Design review of a nanobody against a YdhG-like protein

The target, a YdhG-like domain-containing protein from Pelagimonas: MDAQITAELDAAVVELLLEICPEVRFVPKYGGKLFEAVAGDASSQFGGYFFYKNHMNIEFTKGVNLADPTGILHGAGKLRRHIKITSMQELQTAAVRELIGQAADRA

The starting nanobody: EVQLQASGGGLVQAGGSLRLSCAASRSDPTRILNGWYRQAPGKQRELVASINILGFPIYPDSVKGRFAISRDNAENTVYLQMNSLKPEDTAVYYCNTVFMRRRNFWGQGTQVTVSS

Computed backbone of the complex, before any changes:
């Protein structure tokens, strides 16, 4: 993914998470950043974001429990789900914001 | 409106260093990214460094390890330390600020010329 697009998405994800969950911490791990709802408590980690060749994933540790009326969650695992983001427009939708809000509330 | 002032350019020999600065006229809580870009004659403007609100930097491979971005929040100023400069680094360097759901703002550019 282009460095400029990566920089913009990285900054926008951080801002969006802080707006929704002001006390969130970002823990560098697994080549990305994990969302940690309670500082220093690994059990409060509820998701993360990761850059790949052509997209960014926002992952939710217990994404199966989230209401997804617009159907943007992906994944077939027992608990984990993710969204695929390729642009600022995709990131800045009400559906994405709403999923992050649900995940943060359940953390 | 936030106004950006880039400075610190000049002429330097290959292998040398320069430090650019970019002062913003005021803080803005909707800022999500600060960036440095460059544009050489006949080329497209390209990102050379960015830093988000948590201080996470991103660099393209062409400058990684040679350039370092930093920020002084108290002074609303962003810096670009450029080391091991090469003639291909010759360009006009611009700073910008990205805001959530708003257009990017660009400062005036500062010329960097690296002689062999």

The site follows a target helix, where small Ala7 and Ala11 and hydrophobic Val14 lie among acidic Asp10 and Glu15, and extends to strand residues Phe26 and Lys33. The starting binder meets it with CDR1, CDR2 and framework residues Tyr37 and Leu47. Numbering is sequential along each chain and follows no antibody scheme. Every structure and binding effect here is computed, not measured. Each mutant carries swaps in the binder and is built from and compared with the incumbent, the best design so far.

1. The swaps p.Ile32Leu/p.Leu33Arg/p.Ser50Trp/p.Asn52Met span two loops. In CDR1, Ile32 rests on target Ala11 and Glu15, and Leu33 on Ala7 and Ala11. In CDR2, Ser50 grazes target Ala7, while Asn52 hydrogen-bonds to Asp10 and touches Ala11. The set is expected to weaken the complex greatly. No reliable pose emerges. Methionine cannot replace the amide's hydrogen bond, and tryptophan may crowd the helix, but neither effect is isolated.

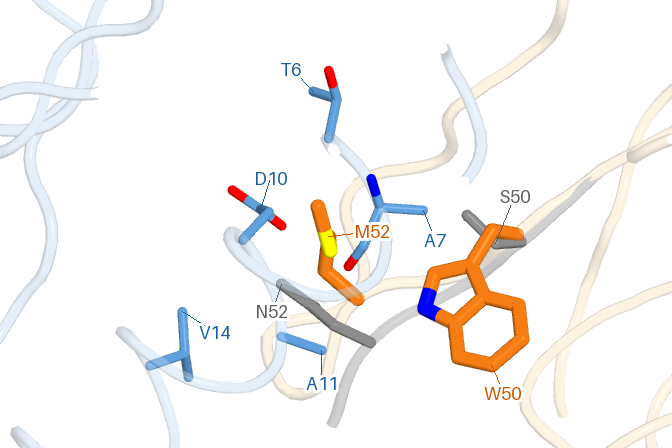
Swaps p.Asn52Met/p.Ser50Trp on the earlier pose near target Ala7, Asp10 and Ala11, with old side chains gray, new ones orange and target residues blue. Only one of the repeated predictions is pictured each time, with dashes for its possible hydrogen bonds; the discussion ignores those that don't recur across predictions.

2. In p.Ile32Val/p.Leu33Phe/p.Asn52Arg/p.Asn104Thr, the first three swaps replace residues gathered around target Ala11, including the partner of Asp10; Asn104 in CDR3 has no lasting contact. The binder is predicted to be much looser than the incumbent. Its placement is uncertain. Phenylalanine and arginine may be too bulky here, though the four effects cannot be separated.

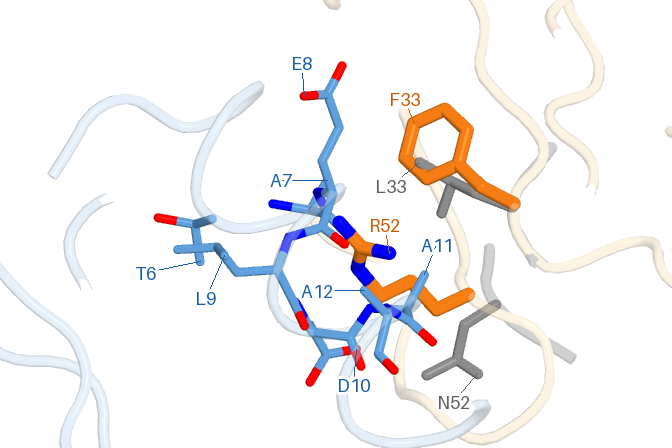
Swaps p.Asn52Arg/p.Leu33Phe on the earlier pose, beside target Thr6 through Ala12.

3. The swap p.Ile58Glu replaces a CDR2 side chain lying against target Thr6, Ala7 and Asp10. It sharply weakens predicted binding. No dependable pose remains, plausibly because a negative charge replaces nonpolar packing next to the target's acidic Asp10.

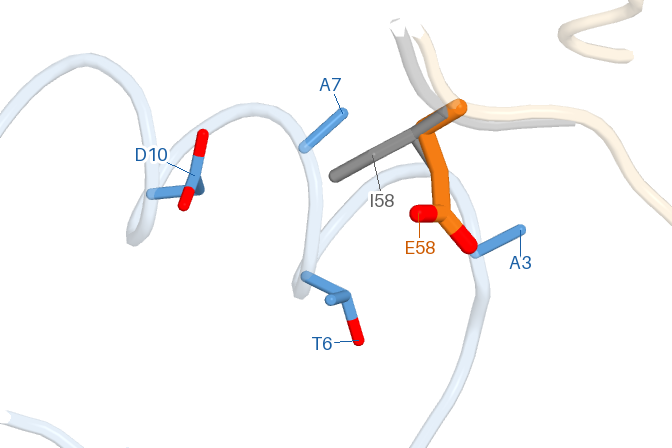
Swap p.Ile58Glu on the earlier pose, with target Ala3, Thr6, Ala7 and Asp10.

4. The swap p.Ser50Asn enlarges a CDR2 residue that only brushes target Ala7. If it is made, the binder is expected to bind far worse. The complex cannot be placed with confidence. A light contact need not mean spare room, and the larger amide may not fit.

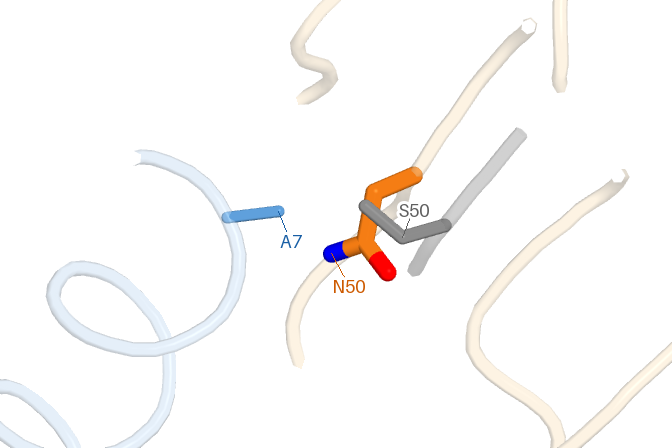
Swap p.Ser50Asn beside target Ala7.

5. The swap p.Leu54Phe puts an aromatic ring in CDR2, where leucine touches target Val14 and Phe26. With it, the modelled hold on the target tightens greatly. Phe54 keeps both contacts and adds target Arg25, suggesting that a broad ring better covers the surface between helix and strand. In CDR3, Met100 reaches target Glu19, and Arg101 gains a backbone hydrogen bond to target Glu15. Binder Leu33, Tyr37 and Asn52 lose their contacts with Ala7, Gln4 and Ala11, respectively. This mutant becomes the incumbent.

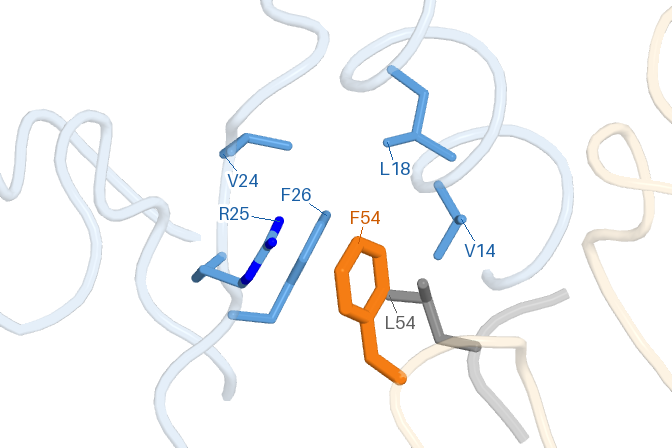
Swap p.Leu54Phe among target Val14, Leu18, Val24, Arg25 and Phe26.

6. The swap p.Phe56Met exchanges a CDR2 ring, set against target Phe26, Pro28 and Lys33, for a flexible thioether. The computed consequence for complex formation is a large loss. No trustworthy pose is found. With the loops as they stand, the binder may depend on the ring's rigid surface.

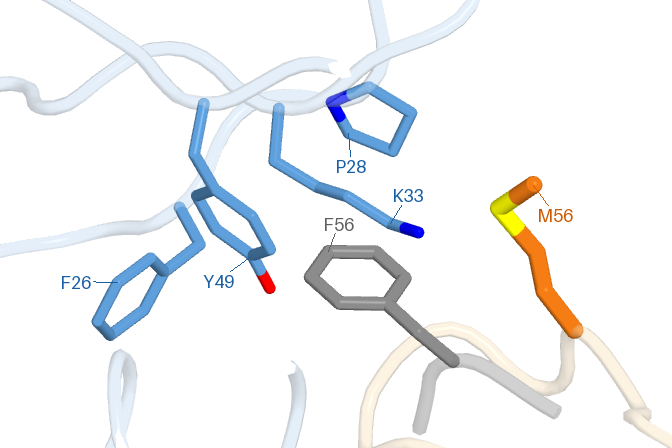
Swap p.Phe56Met with target Phe26, Pro28, Lys33 and Tyr49.

7. The mutant p.Asn52Ser/p.Phe54Val/p.Phe56Tyr/p.Arg102Asn alters the partner of target Asp10, both rings flanking target Phe26, and a CDR3 arginine hydrogen-bonded to target Gln92. It is expected to weaken the complex severely. New contacts cannot be assigned. The shorter side chains may fall short of their partners, but no single swap can be blamed.

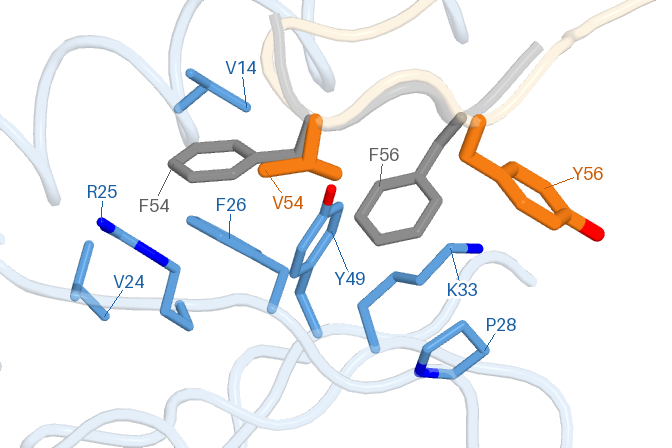
Swaps p.Phe54Val/p.Phe56Tyr on the earlier pose, near target Val14, Arg25, Phe26 and Lys33.

8. The mutant p.Ser50Trp/p.Asn52Trp/p.Phe56Trp/p.Arg102His places tryptophans at positions facing target Ala7, Asp10 and Phe26, and replaces the arginine bonded to target Gln92. The prediction is a far looser binder than the incumbent. It has no well-defined pose. Three large rings could overfill the CDR2 face while two hydrogen bonds are put at risk.

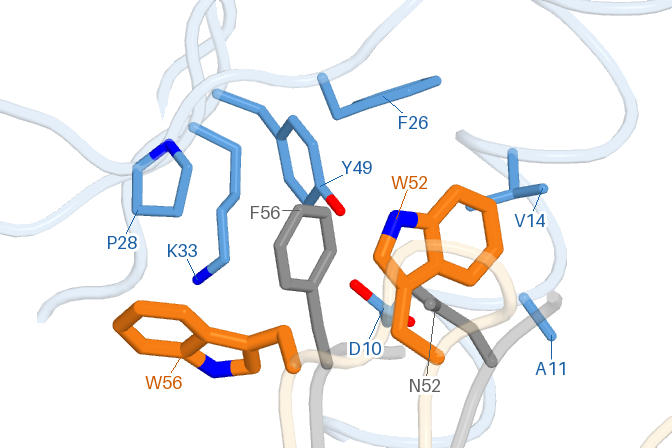
Swaps p.Asn52Trp/p.Phe56Trp on the earlier pose, near target Asp10, Val14, Phe26 and Lys33.

9. The swap p.Ile32Leu moves the branch point of the CDR1 side chain touching target Ala11 and Glu15. It greatly weakens computed binding. The pose is too uncertain for contacts to explain this. Since size and hydrophobicity hardly change, shape probably matters among these particular neighbours.

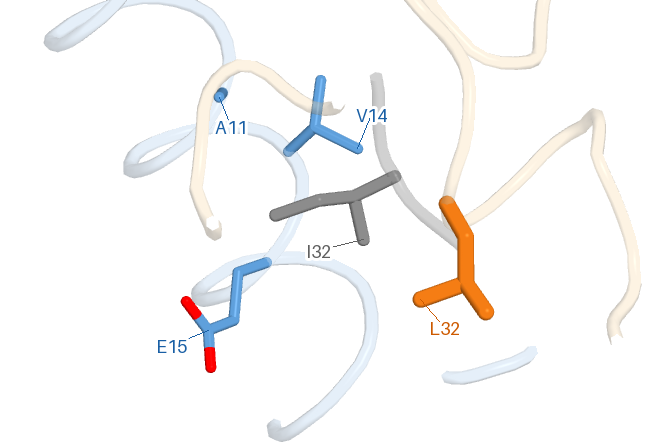
Swap p.Ile32Leu on the earlier pose, with target Ala11, Val14 and Glu15.

10. The swap p.Ile58Leu makes the same exchange in CDR2, over target Thr6, Ala7 and Asp10. If it is made, the binder is predicted to bind much worse. No convincing pose results. As both glutamate and leucine fare badly, this position seems to need isoleucine's beta-branched shape, with hydrophobicity alone insufficient.

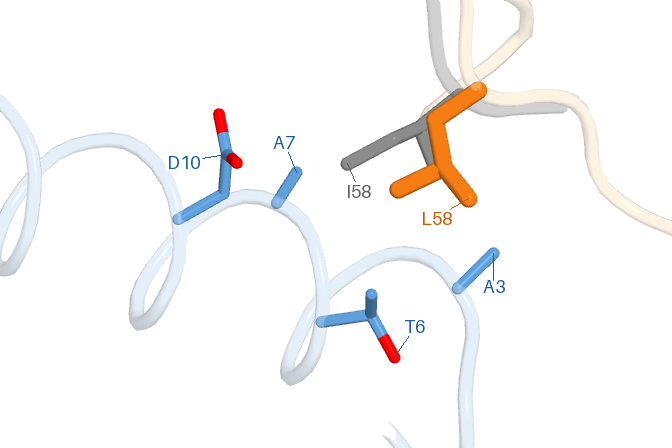
Swap p.Ile58Leu on the earlier pose, with target Ala3, Thr6, Ala7 and Asp10.

11. The mutant p.Ser50Met/p.Ile53Pro/p.Arg101Asn/p.Arg102Asn changes CDR2 and CDR3. Binder Ser50 skims target Ala7, Ile53 lightly meets Val14 and Leu18, and the arginines hydrogen-bond to Glu15 (through backbone) and Gln92. With these swaps, the predicted hold loosens drastically. The binder's position is unresolved. Proline may distort CDR2, methionine may crowd the helix, and losing two positive charges may reduce attraction to this acidic surface.

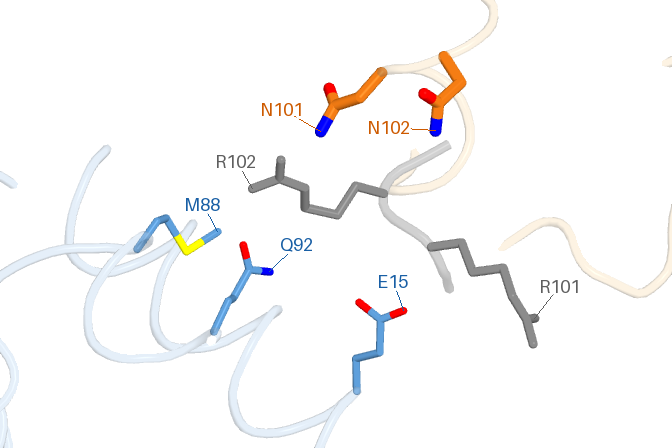
Swaps p.Arg101Asn/p.Arg102Asn on the earlier pose, with target Glu15, Met88 and Gln92.

12. The swap p.Phe56Arg puts a charged chain in place of the CDR2 ring on target Phe26, Pro28 and Lys33. For complex formation, the modelled result is a heavy loss. No credible pose is obtained. Arginine probably gives up nonpolar packing while bringing a like charge close to target Lys33.

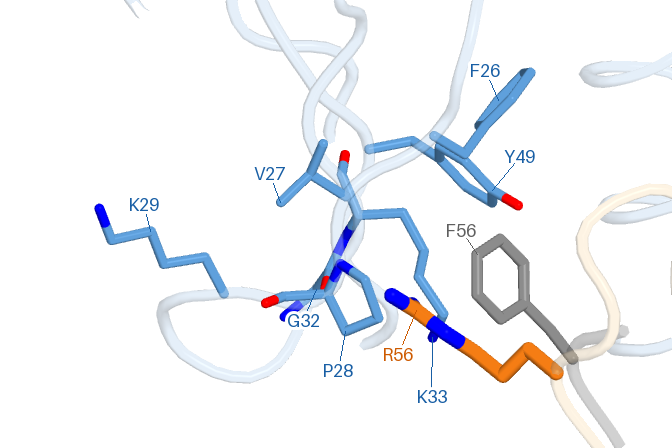
Swap p.Phe56Arg on the earlier pose, near target Phe26, Pro28, Lys29 and Lys33.

13. The swap p.Ile32Ser makes the CDR1 residue on target Ala11 and Glu15 small and polar. It is expected to strengthen the complex. Ser32 has no stable contact, and the pose shifts. Binder Ile53, Val98 and Phe99 settle onto target Leu18, Ala7 and Ala11, respectively, while Leu33 leaves Ala11 and Met100 leaves Glu15 and Glu19. The gain seems to come from this reseating, which a smaller side chain may permit. This mutant, retaining Phe54, becomes the incumbent.

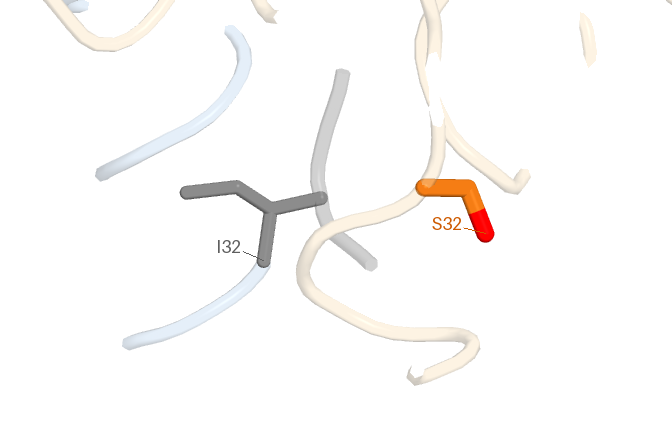
Swap p.Ile32Ser, with the old binder laid onto the new pose and no target residue near enough to draw.

14. The swap p.Leu33Gln gives an amide to a CDR1 position that now lacks a steady target contact. The binder is computed to be far looser than the incumbent. Gln33 reaches target Ala11, but the pose moves again, and binder Ile53, Val98 and Phe99 lose their newly gained packing. That trade likely accounts for the loss.

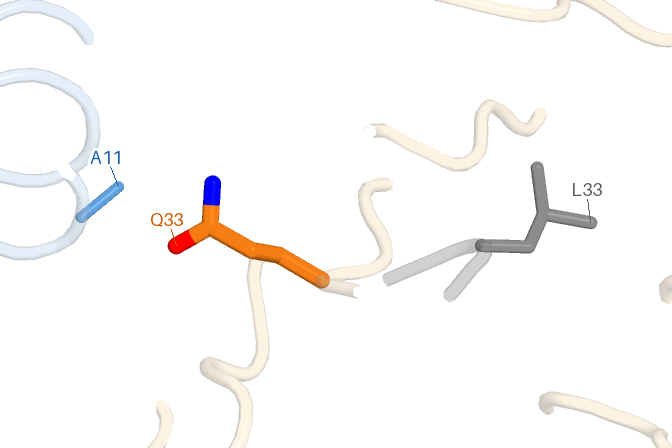
Swap p.Leu33Gln beside target Ala11, with the old binder laid onto the new pose.

15. The mutant p.Ser32Leu/p.Leu33Gln/p.Phe56Met/p.Met100Thr involves all three CDRs. Binder Ser32 and Leu33 have no persistent contacts, Phe56 lies on target Phe26, Pro28 and Lys33, and Met100 has a backbone hydrogen bond with target Glu8. The combination strengthens predicted binding. Leu32 now meets target Val14 and Glu15, while Gln33 covers Ala7 and Ala11 and hydrogen-bonds to the Ala7 backbone. Met56 keeps target Phe26 and Lys33, and Thr100 touches Glu15. Binder Phe54 gains Val24 and Arg25, and Arg101 regains its bond to Glu15, though Ile53 and Phe54 leave target Leu18 and Val98 leaves Ala7. Leu32, Gln33 and Met56 each fare badly as single swaps in earlier backgrounds, so their value appears to depend on context. All four swaps pass into the new incumbent, with none credited alone.

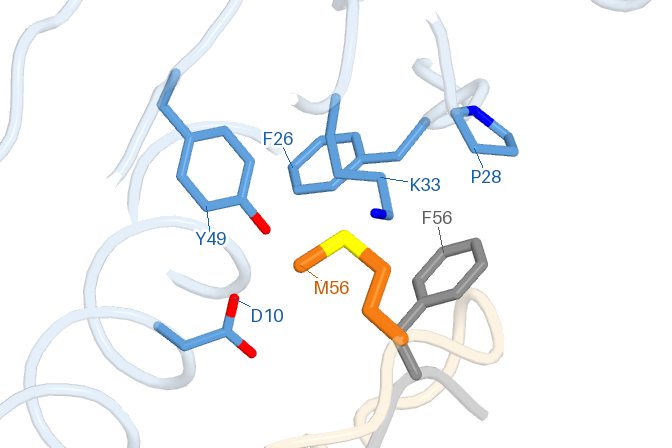
Swap p.Phe56Met with target Asp10, Phe26, Pro28, Lys33 and Tyr49.

16. The swap p.Met56Gln puts a polar chain of similar length where CDR2 contacts target Phe26 and Lys33. If it is made, the binder is expected to bind worse. Gln56 hydrogen-bonds to Lys33 but no longer rests on Phe26. Binder Phe54 trades target Val24 for Lys33, and Asn52 and Ile53 come off target Val14. The hydrogen bond apparently does not repay the lost packing.

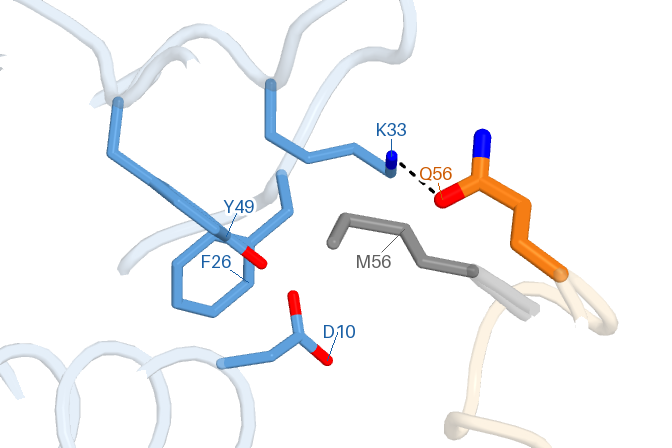
Swap p.Met56Gln with target Asp10, Phe26, Lys33 and Tyr49.

17. The swap p.Gly55Asp adds an acid at a CDR2 glycine with no regular target contact. With it, the predicted hold is about unchanged. Asp55 also stays clear of the target, which may be why the charge is tolerated, although binder Leu32 loses target Val14. The swap is not carried forward.

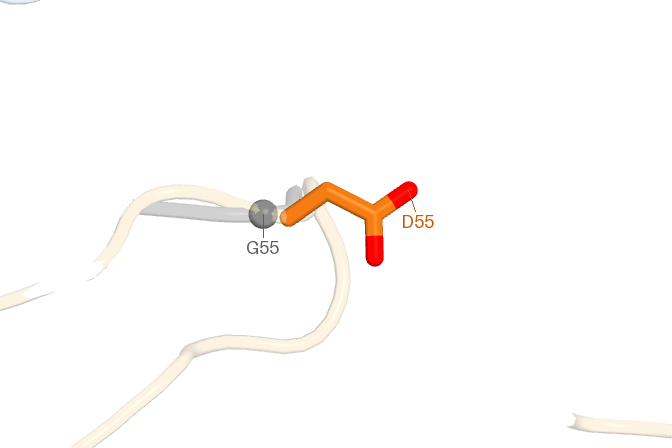
Swap p.Gly55Asp, with no target residue close enough to show.

18. The swap p.Val98Leu lengthens a CDR3 residue in marginal contact with target Ala11. Its computed effect on complex formation is a loss. Leu98 still only grazes Ala11, and binder Leu32 parts from target Val14. That contact also disappears in mutant 17 without evident cost, so the contacts do not explain this result. The incumbent stays.

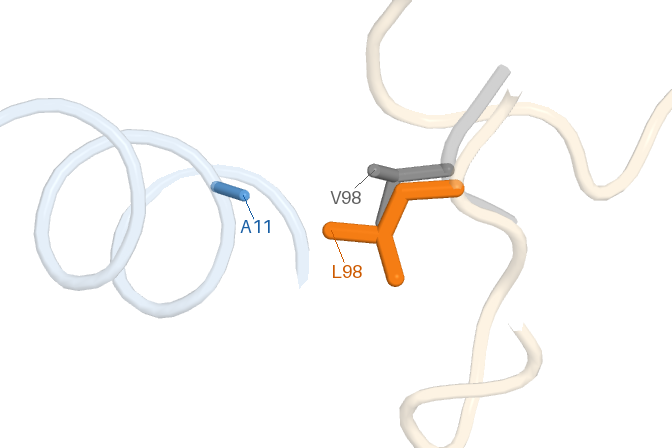
Swap p.Val98Leu beside target Ala11.

The best design is mutant 15, which differs from the start by p.Ile32Leu/p.Leu33Gln/p.Leu54Phe/p.Phe56Met/p.Met100Thr. It is predicted to bind far better than the starting nanobody, with a confidently modelled interface.

Its sequence: EVQLQASGGGLVQAGGSLRLSCAASRSDPTRLQNGWYRQAPGKQRELVASINIFGMPIYPDSVKGRFAISRDNAENTVYLQMNSLKPEDTAVYYCNTVFTRRRNFWGQGTQVTVSS

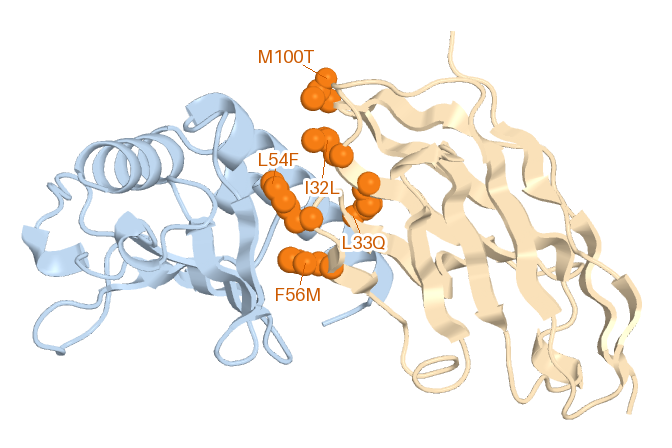
The whole final complex, with the target pale blue, the binder pale orange and side chains that differ from the start as orange spheres.

The predictions favor a binder whose CDR2 bridges the target's helix and strands with closely fitted, mostly nonpolar side chains. Binder position 54 does best with an aromatic ring over target Val14, Val24, Arg25 and Phe26, the clearest single gain. Position 58 prefers isoleucine against target Ala3, Thr6, Ala7 and Asp10. Position 56 needs a hydrophobic group on target Phe26 and Lys33, either phenylalanine or, alongside the other swaps of mutant 15, methionine. Position 50 is best left as a small serine. Binder Asn52 supplies a hydrogen bond to target Asp10 and seems worth keeping, though it is never changed alone.

Along the helix, the favored arrangement sets binder Leu32 on target Val14 and Glu15, the Gln33 amide at the Ala7 backbone, and Thr100 and Arg101 at Glu15. Framework Leu47 and Pro60 cover the end near target Ala3. Binder positions 32, 33, 56 and 100 are best treated as a set, because single swaps give a poor guide to their combined effect.

The predictions argue against glutamate or even leucine at binder position 58, arginine or glutamine at 56, added bulk at 50, and leucine at 98. On this surface, a new contact or hydrogen bond should be weighed against the packing it displaces elsewhere.